# Reading a Nanobody Interface, One Swap at a Time

## The two sequences

Our target was a restriction endonuclease type IV Mrr domain-containing protein from unclassified Thermoplasmatales, possibly one domain of a longer chain. Type IV restriction enzymes typically cut DNA that carries modified bases.

Target: MYPFYQESELINPVSEYFKDKGYKVRYEIRIGFCRADIVAFKDEKTTAVELKLRDWKKAIVQAKNYQLGTNYVYIAIPLSRVYNFLRKAEHYIKNEGIGLLIINEKTLKVNKYINAKHSKKQIGNISFDAVNKKMFKPSKYKFL

The binder was a nanobody, a single antibody domain that grips with three loops: CDR1, CDR2 and CDR3.

Starting binder: EVQLVESGGGLVQAGGSLRLSCVASGITVEDSLLAWYRQPPGNERDWVATILEDFKRYADSVKGRFTVSRDNAKNTLYLQMNSLEPEDTATYYCWDNDNEIWGQGTLVTVSS

Co-folded model of the target and the binder:
């Protein structure tokens, strides 16, 4: 039995990981045709994060969309799922320049396993000031 | 301050075994993303193995021969090297991925 039942439970560990590194974070940010779970800002550097428990193919599609609007894109997954994810997706995410964060379900520590590359298909960069007034807490954290 | 100190390198005959140690300070080995790299003479550093908790990965060239492990009480990372080949000759380095810190390295020489 895993400690994570919903993707919303990944928000706090990943948010703290970026805040500890001096980033400011915002949630549920529209980038192109998708909504990124987390966007982290430090100076002009922007990083989008897709949180995923399952469905590695959907995670890649969403991450590729975020590369249109941020410098870097990560997928974040629980440690318990990392072998299965890498077996299926490692080649794809490395080829696309998408990074990987691993979340330890027991300690909530986050490690960066694959470095994201600066997006070569970026057509804009999401602005911290532009999204600041639209701060939105994700409803995915609510109990069922 | 994070420090990594490798030891256990030396001269060993082909087919032999050797265990390398990496003693850490300033981090807790138990929940750190740590790796071994090696630099053969005149070449670039190559990845060897990675460990995070029970998650372990190995370069194809060492699978089945090398095992990465840790001792949490001693705050030490290990690399057990079996069935050594002359091609394994290199300076071996411990790497802390989170802080981007290298150890000083330990030389392993495998003779025919």
């Amino acid at each position: 039995m895993y400690p994570f039942y919903q993707e919303s439970e990944l928000i706090n560990p990943v948010s703290e990981y970026f805040k500890d590194k001096g980033y400011k974070v915002r949630y549920e940010i529209r980038i192109g045709f998708c909504r990124a779970d987390i966007v982290a800002f430090k100076d002009e550097k922007t990083t989008a994060v897709e949180l995923k428990l399952r469905d590695w193919k959907k995670a890649i599609v969403q991450a590729k969309n975020y590369q249109l609007g941020t410098n870097y894109v990560y997928i974040a997954i629980p440690l318990s799922r990392v072998y299965n994810f890498l077996r299926k997706a490692e080649h794809y995410i490395k080829n696309e320049g998408i990074g990987l964060l691993i979340i330890n379900e027991k300690t909530l520590k986050v490690n960066k396993y694959i470095n994201a590359k600066h997006s070569k298909k970026q057509i804009g960069n999401i602005s911290f000031d532009a999204v600041n007034k639209k701060m939105f807490k994700p409803s995915k954290y609510k109990f069922l | 301050e994070v420090q990594l100190v490798e030891s256990g390198g030396g001269l060993v005959q082909a087919g032999g075994s050797l265990r390398l140690s990496c003693v850490a300070s300033g981090i807790t080995v138990e929940d750190s993303l740590l790796a071994w790299y090696r630099q053969p003479p005149g070449n670039e550093r190559d990845w060897v193995a990675t460990i995070l908790e029970d998650f372990k990965r190995y370069a194809d060239s060492v699978k089945g021969r090398f095992t990465v492990s840790r001792d949490n009480a001693k705050n030490t990372l290990y690399l057990q090297m079996n069935s050594l080949e002359p091609e394994d000759t290199a300076t071996y380095y411990c790497w802390d991925n989170d802080n981007e810190i290298w150890g000083q390295g330990t030389l392993v020489t495998v003779s025919s």

Residue numbers simply count along each chain, so they will not match the usual antibody numbering schemes. Every structure and every outcome here was computed from models and interface scores; none was measured in an experiment.

## The site

The starting nanobody sat where a helix of the target runs beside its strands. The helix offered a greasy stripe, L79, V82, Y83 and L86, with the acid E90 further along. The strands offered I102, N104, K109, N111, K112 and Y113, a mixture of greasy, polar and positively charged groups.

From CDR1, binder D31 paired with target K109, and binder L33 rested on N111 and Y113. From CDR2, binder L52 and F55 covered much of the greasy stripe, E53 touched L79 and hydrogen-bonded to N104, and R57 formed a salt bridge with E90. From CDR3, binder N97 reached the backbone of K112, while D98 met K109 and N111. Each step below made one or two swaps in the best design so far.

## CDR1 and CDR2 across helix and strands

We began in CDR1 with L33E. L33E against the target: strongly unfavorable, by prediction. Binder L33 had packed on target N111 and Y113; with glutamate there, the model gave no placement that could be trusted. A likely reason is that a negative charge was a poor substitute for a greasy side chain in that spot. The starting design stayed the best so far.

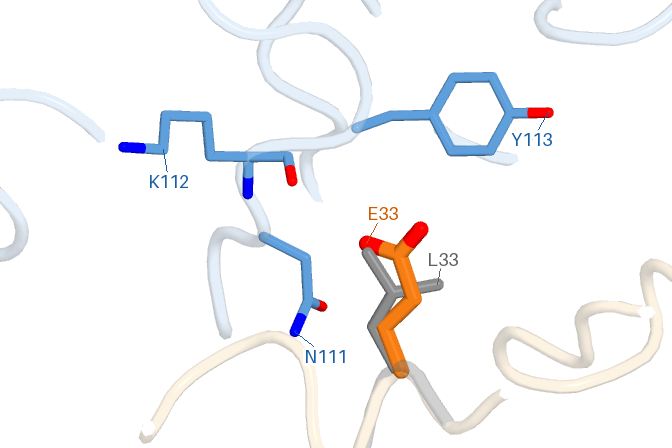
Close-up of L33E laid onto the earlier design's pose, with the old side chain in gray, the new one in orange, and target residues N111, K112 and Y113 in blue. The close-ups each come from a single predicted structure, whose polar contacts are dashed; the description keeps to bonds found in a majority of the models.

The next step moved to CDR2, with F55V. The prediction: a far worse binder. Binder F55 had lain across target L79, V82, Y83, L86 and Y113, and no reliable pose came back for the valine. Valine is greasy too, but smaller and not aromatic, so it probably could not cover so broad a surface. The swap was dropped.

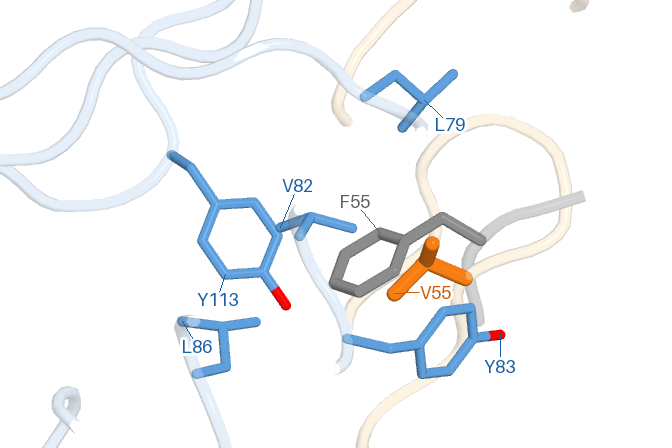
Close-up of F55V, with target residues L79, V82, Y83, L86 and Y113.

Then came two CDR2 swaps together, L52N and F55A. The pair was predicted to render the binder far less potent at binding the target. Binder L52 had packed on target L79, I102 and N111, next to the ground held by F55. Neither new residue could be placed with confidence. The pair removed greasy bulk at both positions, which may be why it failed, but the step cannot divide the blame. The starting design still led.

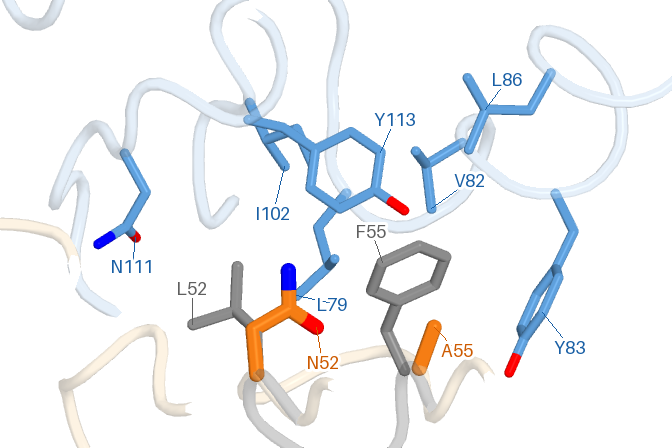
Close-up of L52N and F55A laid onto the earlier design's pose, with target residues L79, V82, Y83, L86, I102, N111 and Y113.

Another pair followed, L33D in CDR1 and R57K in CDR2. Introducing them into the binder was expected to lower its affinity for the target, by a plain margin. The binder settled in a different pose. There, D33 met target Y72 and the backbone of H118, and K57 hydrogen-bonded to Q122, whereas R57 had held E90 and Y113. Lysine keeps arginine's positive charge, so charge alone does not explain the lost E90 contact; the shifted pose may. The two effects could not be separated, and neither swap was kept.

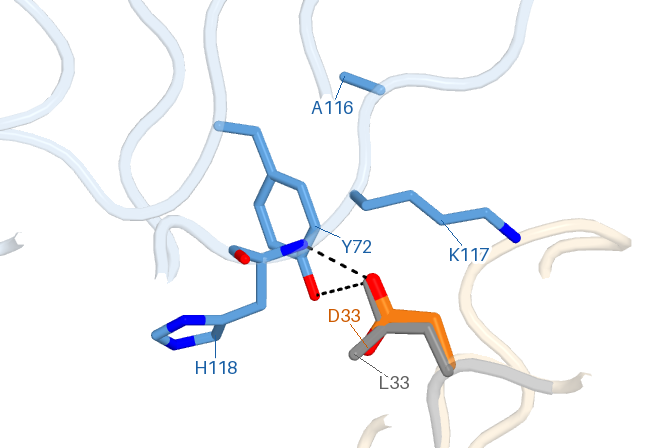
Close-up of L33D, with the old binder laid onto the new pose and target residues Y72, A116, K117 and H118.

## CDR3 beside the lysines

In CDR3, the step was D98E. Engagement of the target by the D98E variant was predicted to intensify. Aspartate had paired with target K109 and hydrogen-bonded to N111. Glutamate gave those up for Y17, a salt bridge with K21, and the backbone of K112. Nearby, binder E100 gained a salt bridge with K112, and the backbones of D31 and L33 each gained a hydrogen bond to N111. Glutamate carries the same charge on a longer side chain, and that extra length plausibly let it reach the new partners. With E98, this became the best design so far.

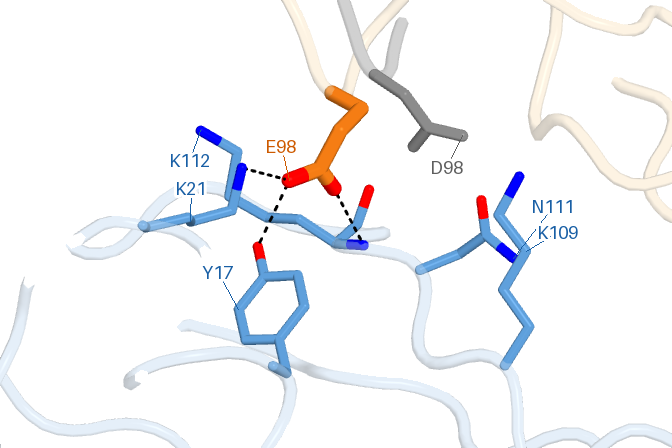
Close-up of D98E, with target residues Y17, K21, K109, N111 and K112.

## Around Y113

The next step paired L33N with T50D, one swap in CDR1 and one in CDR2. Looking at the two together, the computed binding verdict was favorable. N33 kept the contacts L33 had made with target N111 and Y113, and its side chain added a hydrogen bond to the backbone of K112. T50 had made only slight contact with Y113; D50 packed on it and hydrogen-bonded to it. Both changes added polar contacts, a reasonable explanation for the gain, though the step did not show which swap mattered more. Both were carried forward.

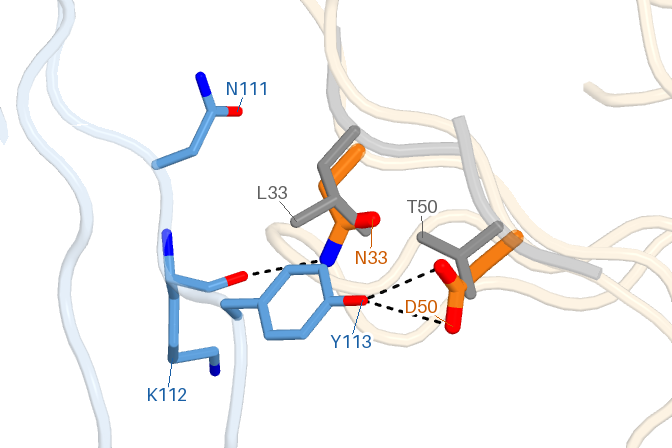
Close-up of L33N and T50D, with target residues N111, K112 and Y113.

D50N then tested the new aspartate. D50N against the target: unfavorable, by prediction. Asparagine kept the hydrogen bond to target Y113 but lost the packing. The two side chains are nearly the same size, so the missing negative charge is the likelier cause. D50 stayed.

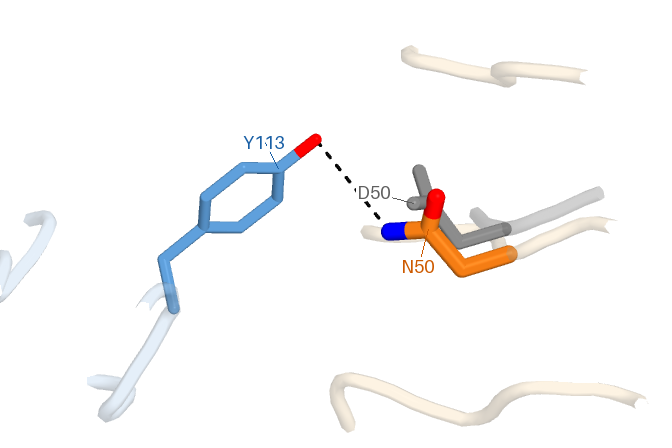
Close-up of D50N, with target residue Y113.

## The rim of CDR1 and CDR2

K56I came next, in CDR2. The prediction: no real change in binding. In the best design so far, binder K56 had no steady contact with the target, and neither did the isoleucine. With nothing to lose or gain there, a flat result made sense. The lysine was kept.

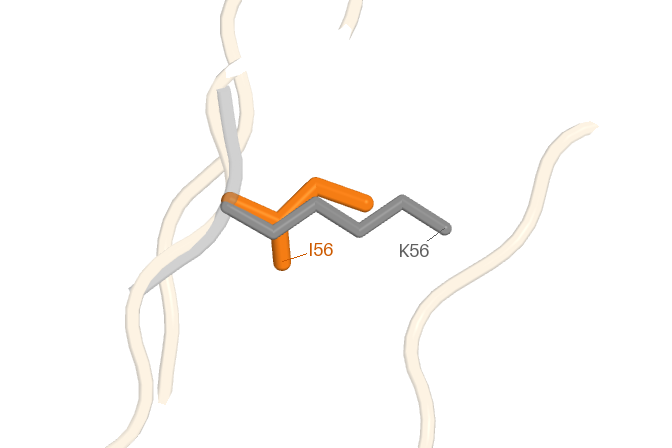
Close-up of K56I, with no target residue near enough to be drawn.

In CDR1, the swap was D31N. It was predicted to render the binder neither more nor less potent at binding the target. The salt bridge to target K109 disappeared, as did a backbone hydrogen bond to the same residue, while packing on K109 and the backbone bond to N111 remained. The contacts alone do not say why the loss cost so little; perhaps that charge pair was contributing little. D31 stayed.

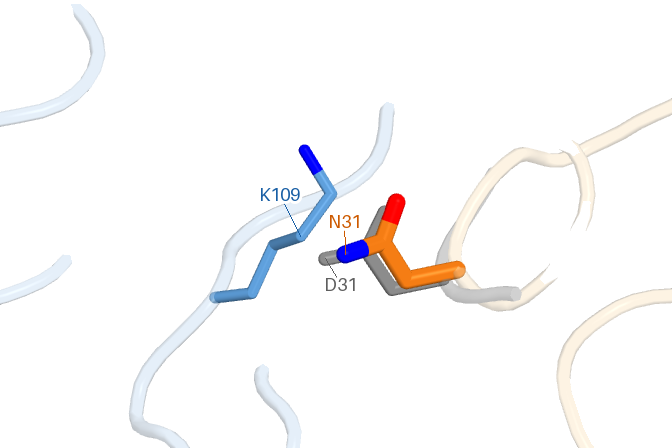
Close-up of D31N, with target residue K109.

## CDR2 and CDR1 revisited

Two CDR2 swaps arrived together, E53G and F55N. Introducing them was predicted to lower the binder's affinity for the target by a large margin. F55 had covered target V82, Y83, L86 and Y113; N55 kept only Y83. G53 lost the hydrogen bond to N104 and most of the contact with L79. Small or polar replacements probably left the greasy stripe poorly covered, though the shares of the two swaps are unknown. Neither was kept.

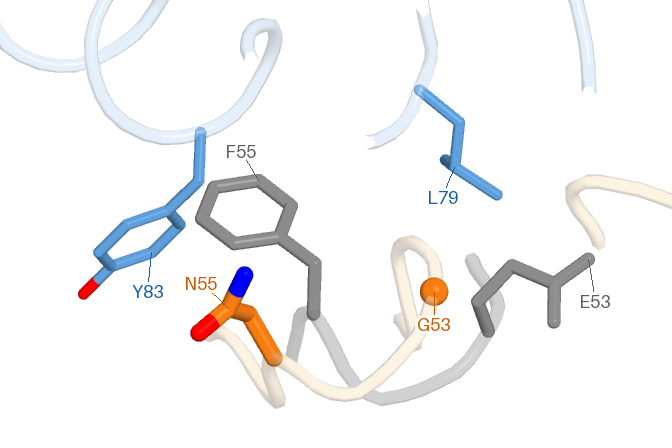
Close-up of E53G and F55N, with the old binder laid onto the new pose and target residues L79 and Y83.

Back in CDR1, N33D changed little in size. Engagement of the target by the N33D variant was nonetheless predicted to wane sharply. N33 had touched target N111 and Y113 and hydrogen-bonded to the backbone of K112; the aspartate had no dependable pose. What the swap chiefly added was a negative charge, and the site seems to tolerate that poorly at this position. N33 remained.

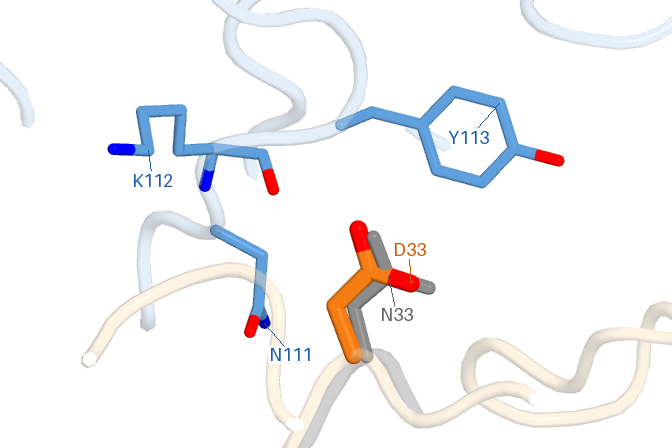
Close-up of N33D laid onto the earlier design's pose, with target residues N111, K112 and Y113.

## CDR3 at K112 and N115

With E100Y, the discussion returned to CDR3. Looking at E100Y, the predicted binding verdict was strongly unfavorable. E100 had formed a salt bridge with target K112 and a hydrogen bond to N115. Tyrosine still hydrogen-bonded to K112 and packed on N115, but it could not supply the charge. That loss is the simplest explanation, and E100 was retained.

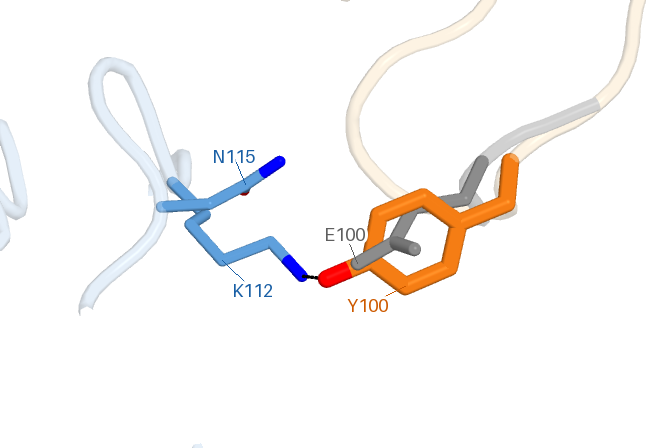
Close-up of E100Y, with target residues K112 and N115.

The following step joined N33G in CDR1 to E100W in CDR3. N33G with E100W against the target: strongly unfavorable, again by prediction. Neither new residue had a trustworthy placement. Glycine has no side chain to replace asparagine's contacts, and tryptophan has no charge to offer K112. Either could have done the damage, and the best design so far stood.

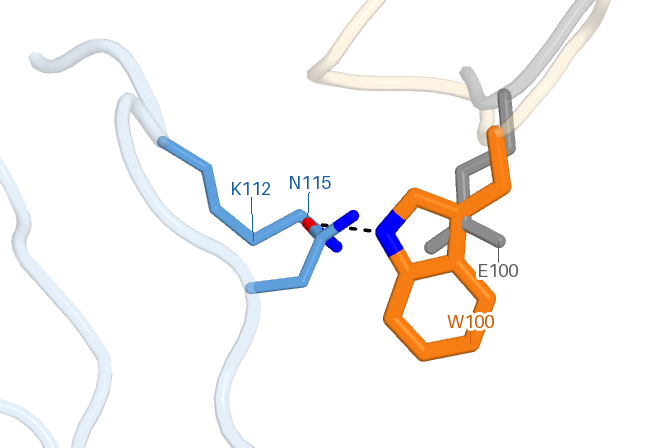
Close-up of E100W, with target residues K112 and N115.

## The greasy stripe and the CDR3 tip

L52I, in CDR2, exchanged one greasy residue for another of equal size. The prediction: a far worse binder. L52 had packed on target L79, I102, N111 and Y113; isoleucine kept only N111 and Y113. The backbone hydrogen bond from binder N33 to N111 also went. Since size and greasiness matched, the different branching of the side chain is the probable culprit. L52 stayed.

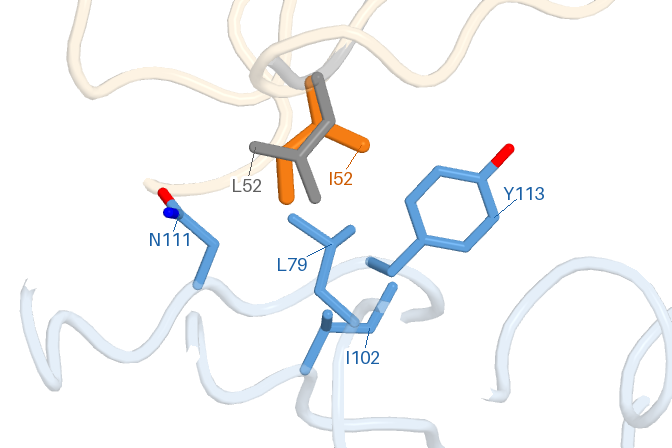
Close-up of L52I, with target residues L79, I102, N111 and Y113.

Next, F55Y in CDR2 was combined with N97G in CDR3. Together they were predicted to render the binder far less potent at binding the target. Y55 held on to target V82 and Y83 but lost L86 and Y113. G97 lost the hydrogen bonds that N97 had made to the backbone of K112 and Y113, as expected for a residue without a side chain. How much the tyrosine added to the harm remains open. Both swaps were dropped.

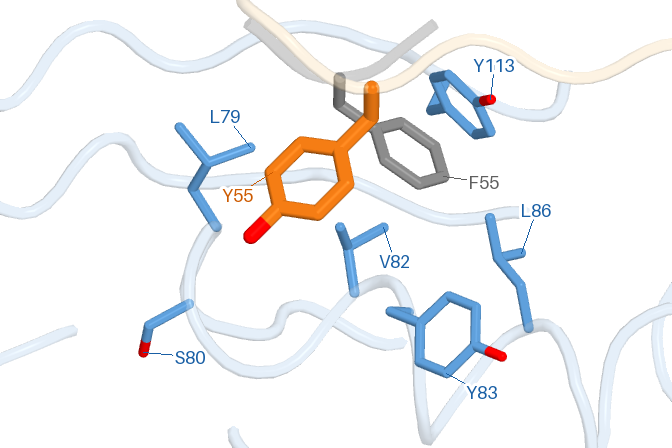
Close-up of F55Y, with target residues L79, S80, V82, Y83, L86 and Y113.

E98H came next in CDR3. Introducing it into the binder was expected to lower its affinity for the target, and by a large margin. E98 had held target Y17, K21 and the backbone of K112; histidine found no convincing pose. Histidine cannot bring the negative charge that K21 had been paired with, which probably mattered. E98 was kept.

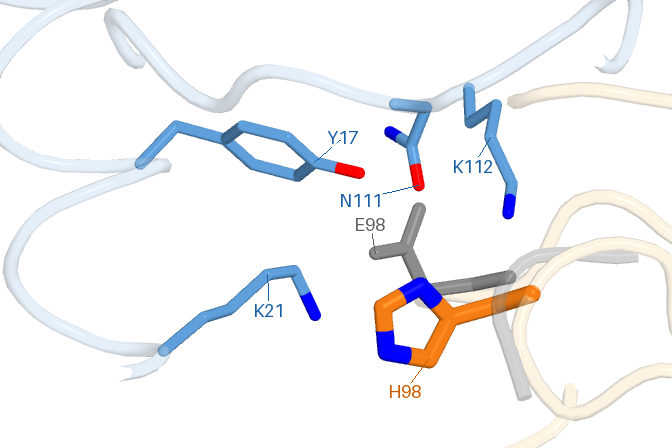
Close-up of E98H, with target residues Y17, K21, N111 and K112.

## Position 53 beside L79

The swap here was E53V, in CDR2. Engagement of the target by the E53V variant was predicted to intensify. Glutamate had packed on target L79 and hydrogen-bonded to N104; valine kept the first contact and gave up the second. A greasy side chain probably suits a leucine neighbor better, enough to outweigh the lost bond. V53 entered the best design so far.

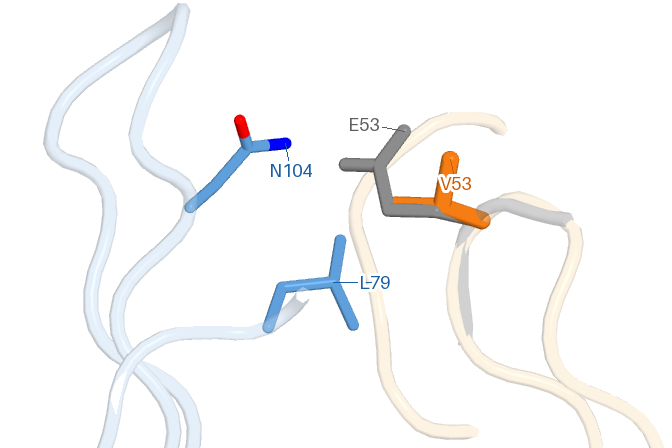
Close-up of E53V, with target residues L79 and N104.

## What this target wants

That design was the overall best, and it was predicted to bind far better than the starting one. It carried L33N, T50D, E53V and D98E.

Final binder: EVQLVESGGGLVQAGGSLRLSCVASGITVEDSNLAWYRQPPGNERDWVADILVDFKRYADSVKGRFTVSRDNAKNTLYLQMNSLEPEDTATYYCWDNENEIWGQGTLVTVSS

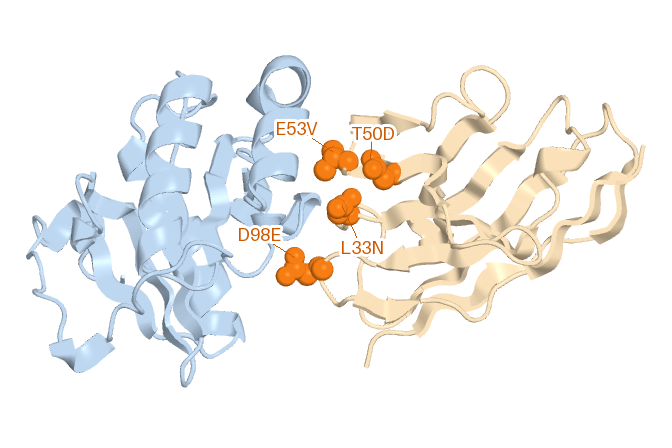
The whole final complex, with the target in pale blue, the binder in pale orange, and the side chains that differ from the start as orange spheres.

The predictions favor a binder with a greasy center and well-placed negative charges around it. Against the target's helix, position 55 wants phenylalanine: valine failed alone, while alanine, asparagine and tyrosine failed only in company. Position 52 wants leucine specifically, since even isoleucine fell far short. Position 53 favors valine over glutamate beside L79.

Near the strands, position 33 favors a neutral side chain. Asparagine served well there, although its advantage over leucine was never separated from T50D. Acids at 33 are best avoided. At position 50, aspartate beat asparagine, while its edge over threonine came only as part of a pair.

In CDR3, the target's lysines favor acids: glutamate at 98, where it surpassed aspartate and histidine failed, and glutamate at 100, where tyrosine failed. Asparagine at 97 and arginine at 57 look worth keeping for their contacts, but each was changed only alongside another residue. Positions 31 and 56 appear more forgiving, at least to the single swap tried at each.

The broader lesson is to match each side chain to its immediate neighbors, and to remember that a small change in length, branching or charge can matter as much as a large one. These remain predictions, and only an experiment could show whether the design binds.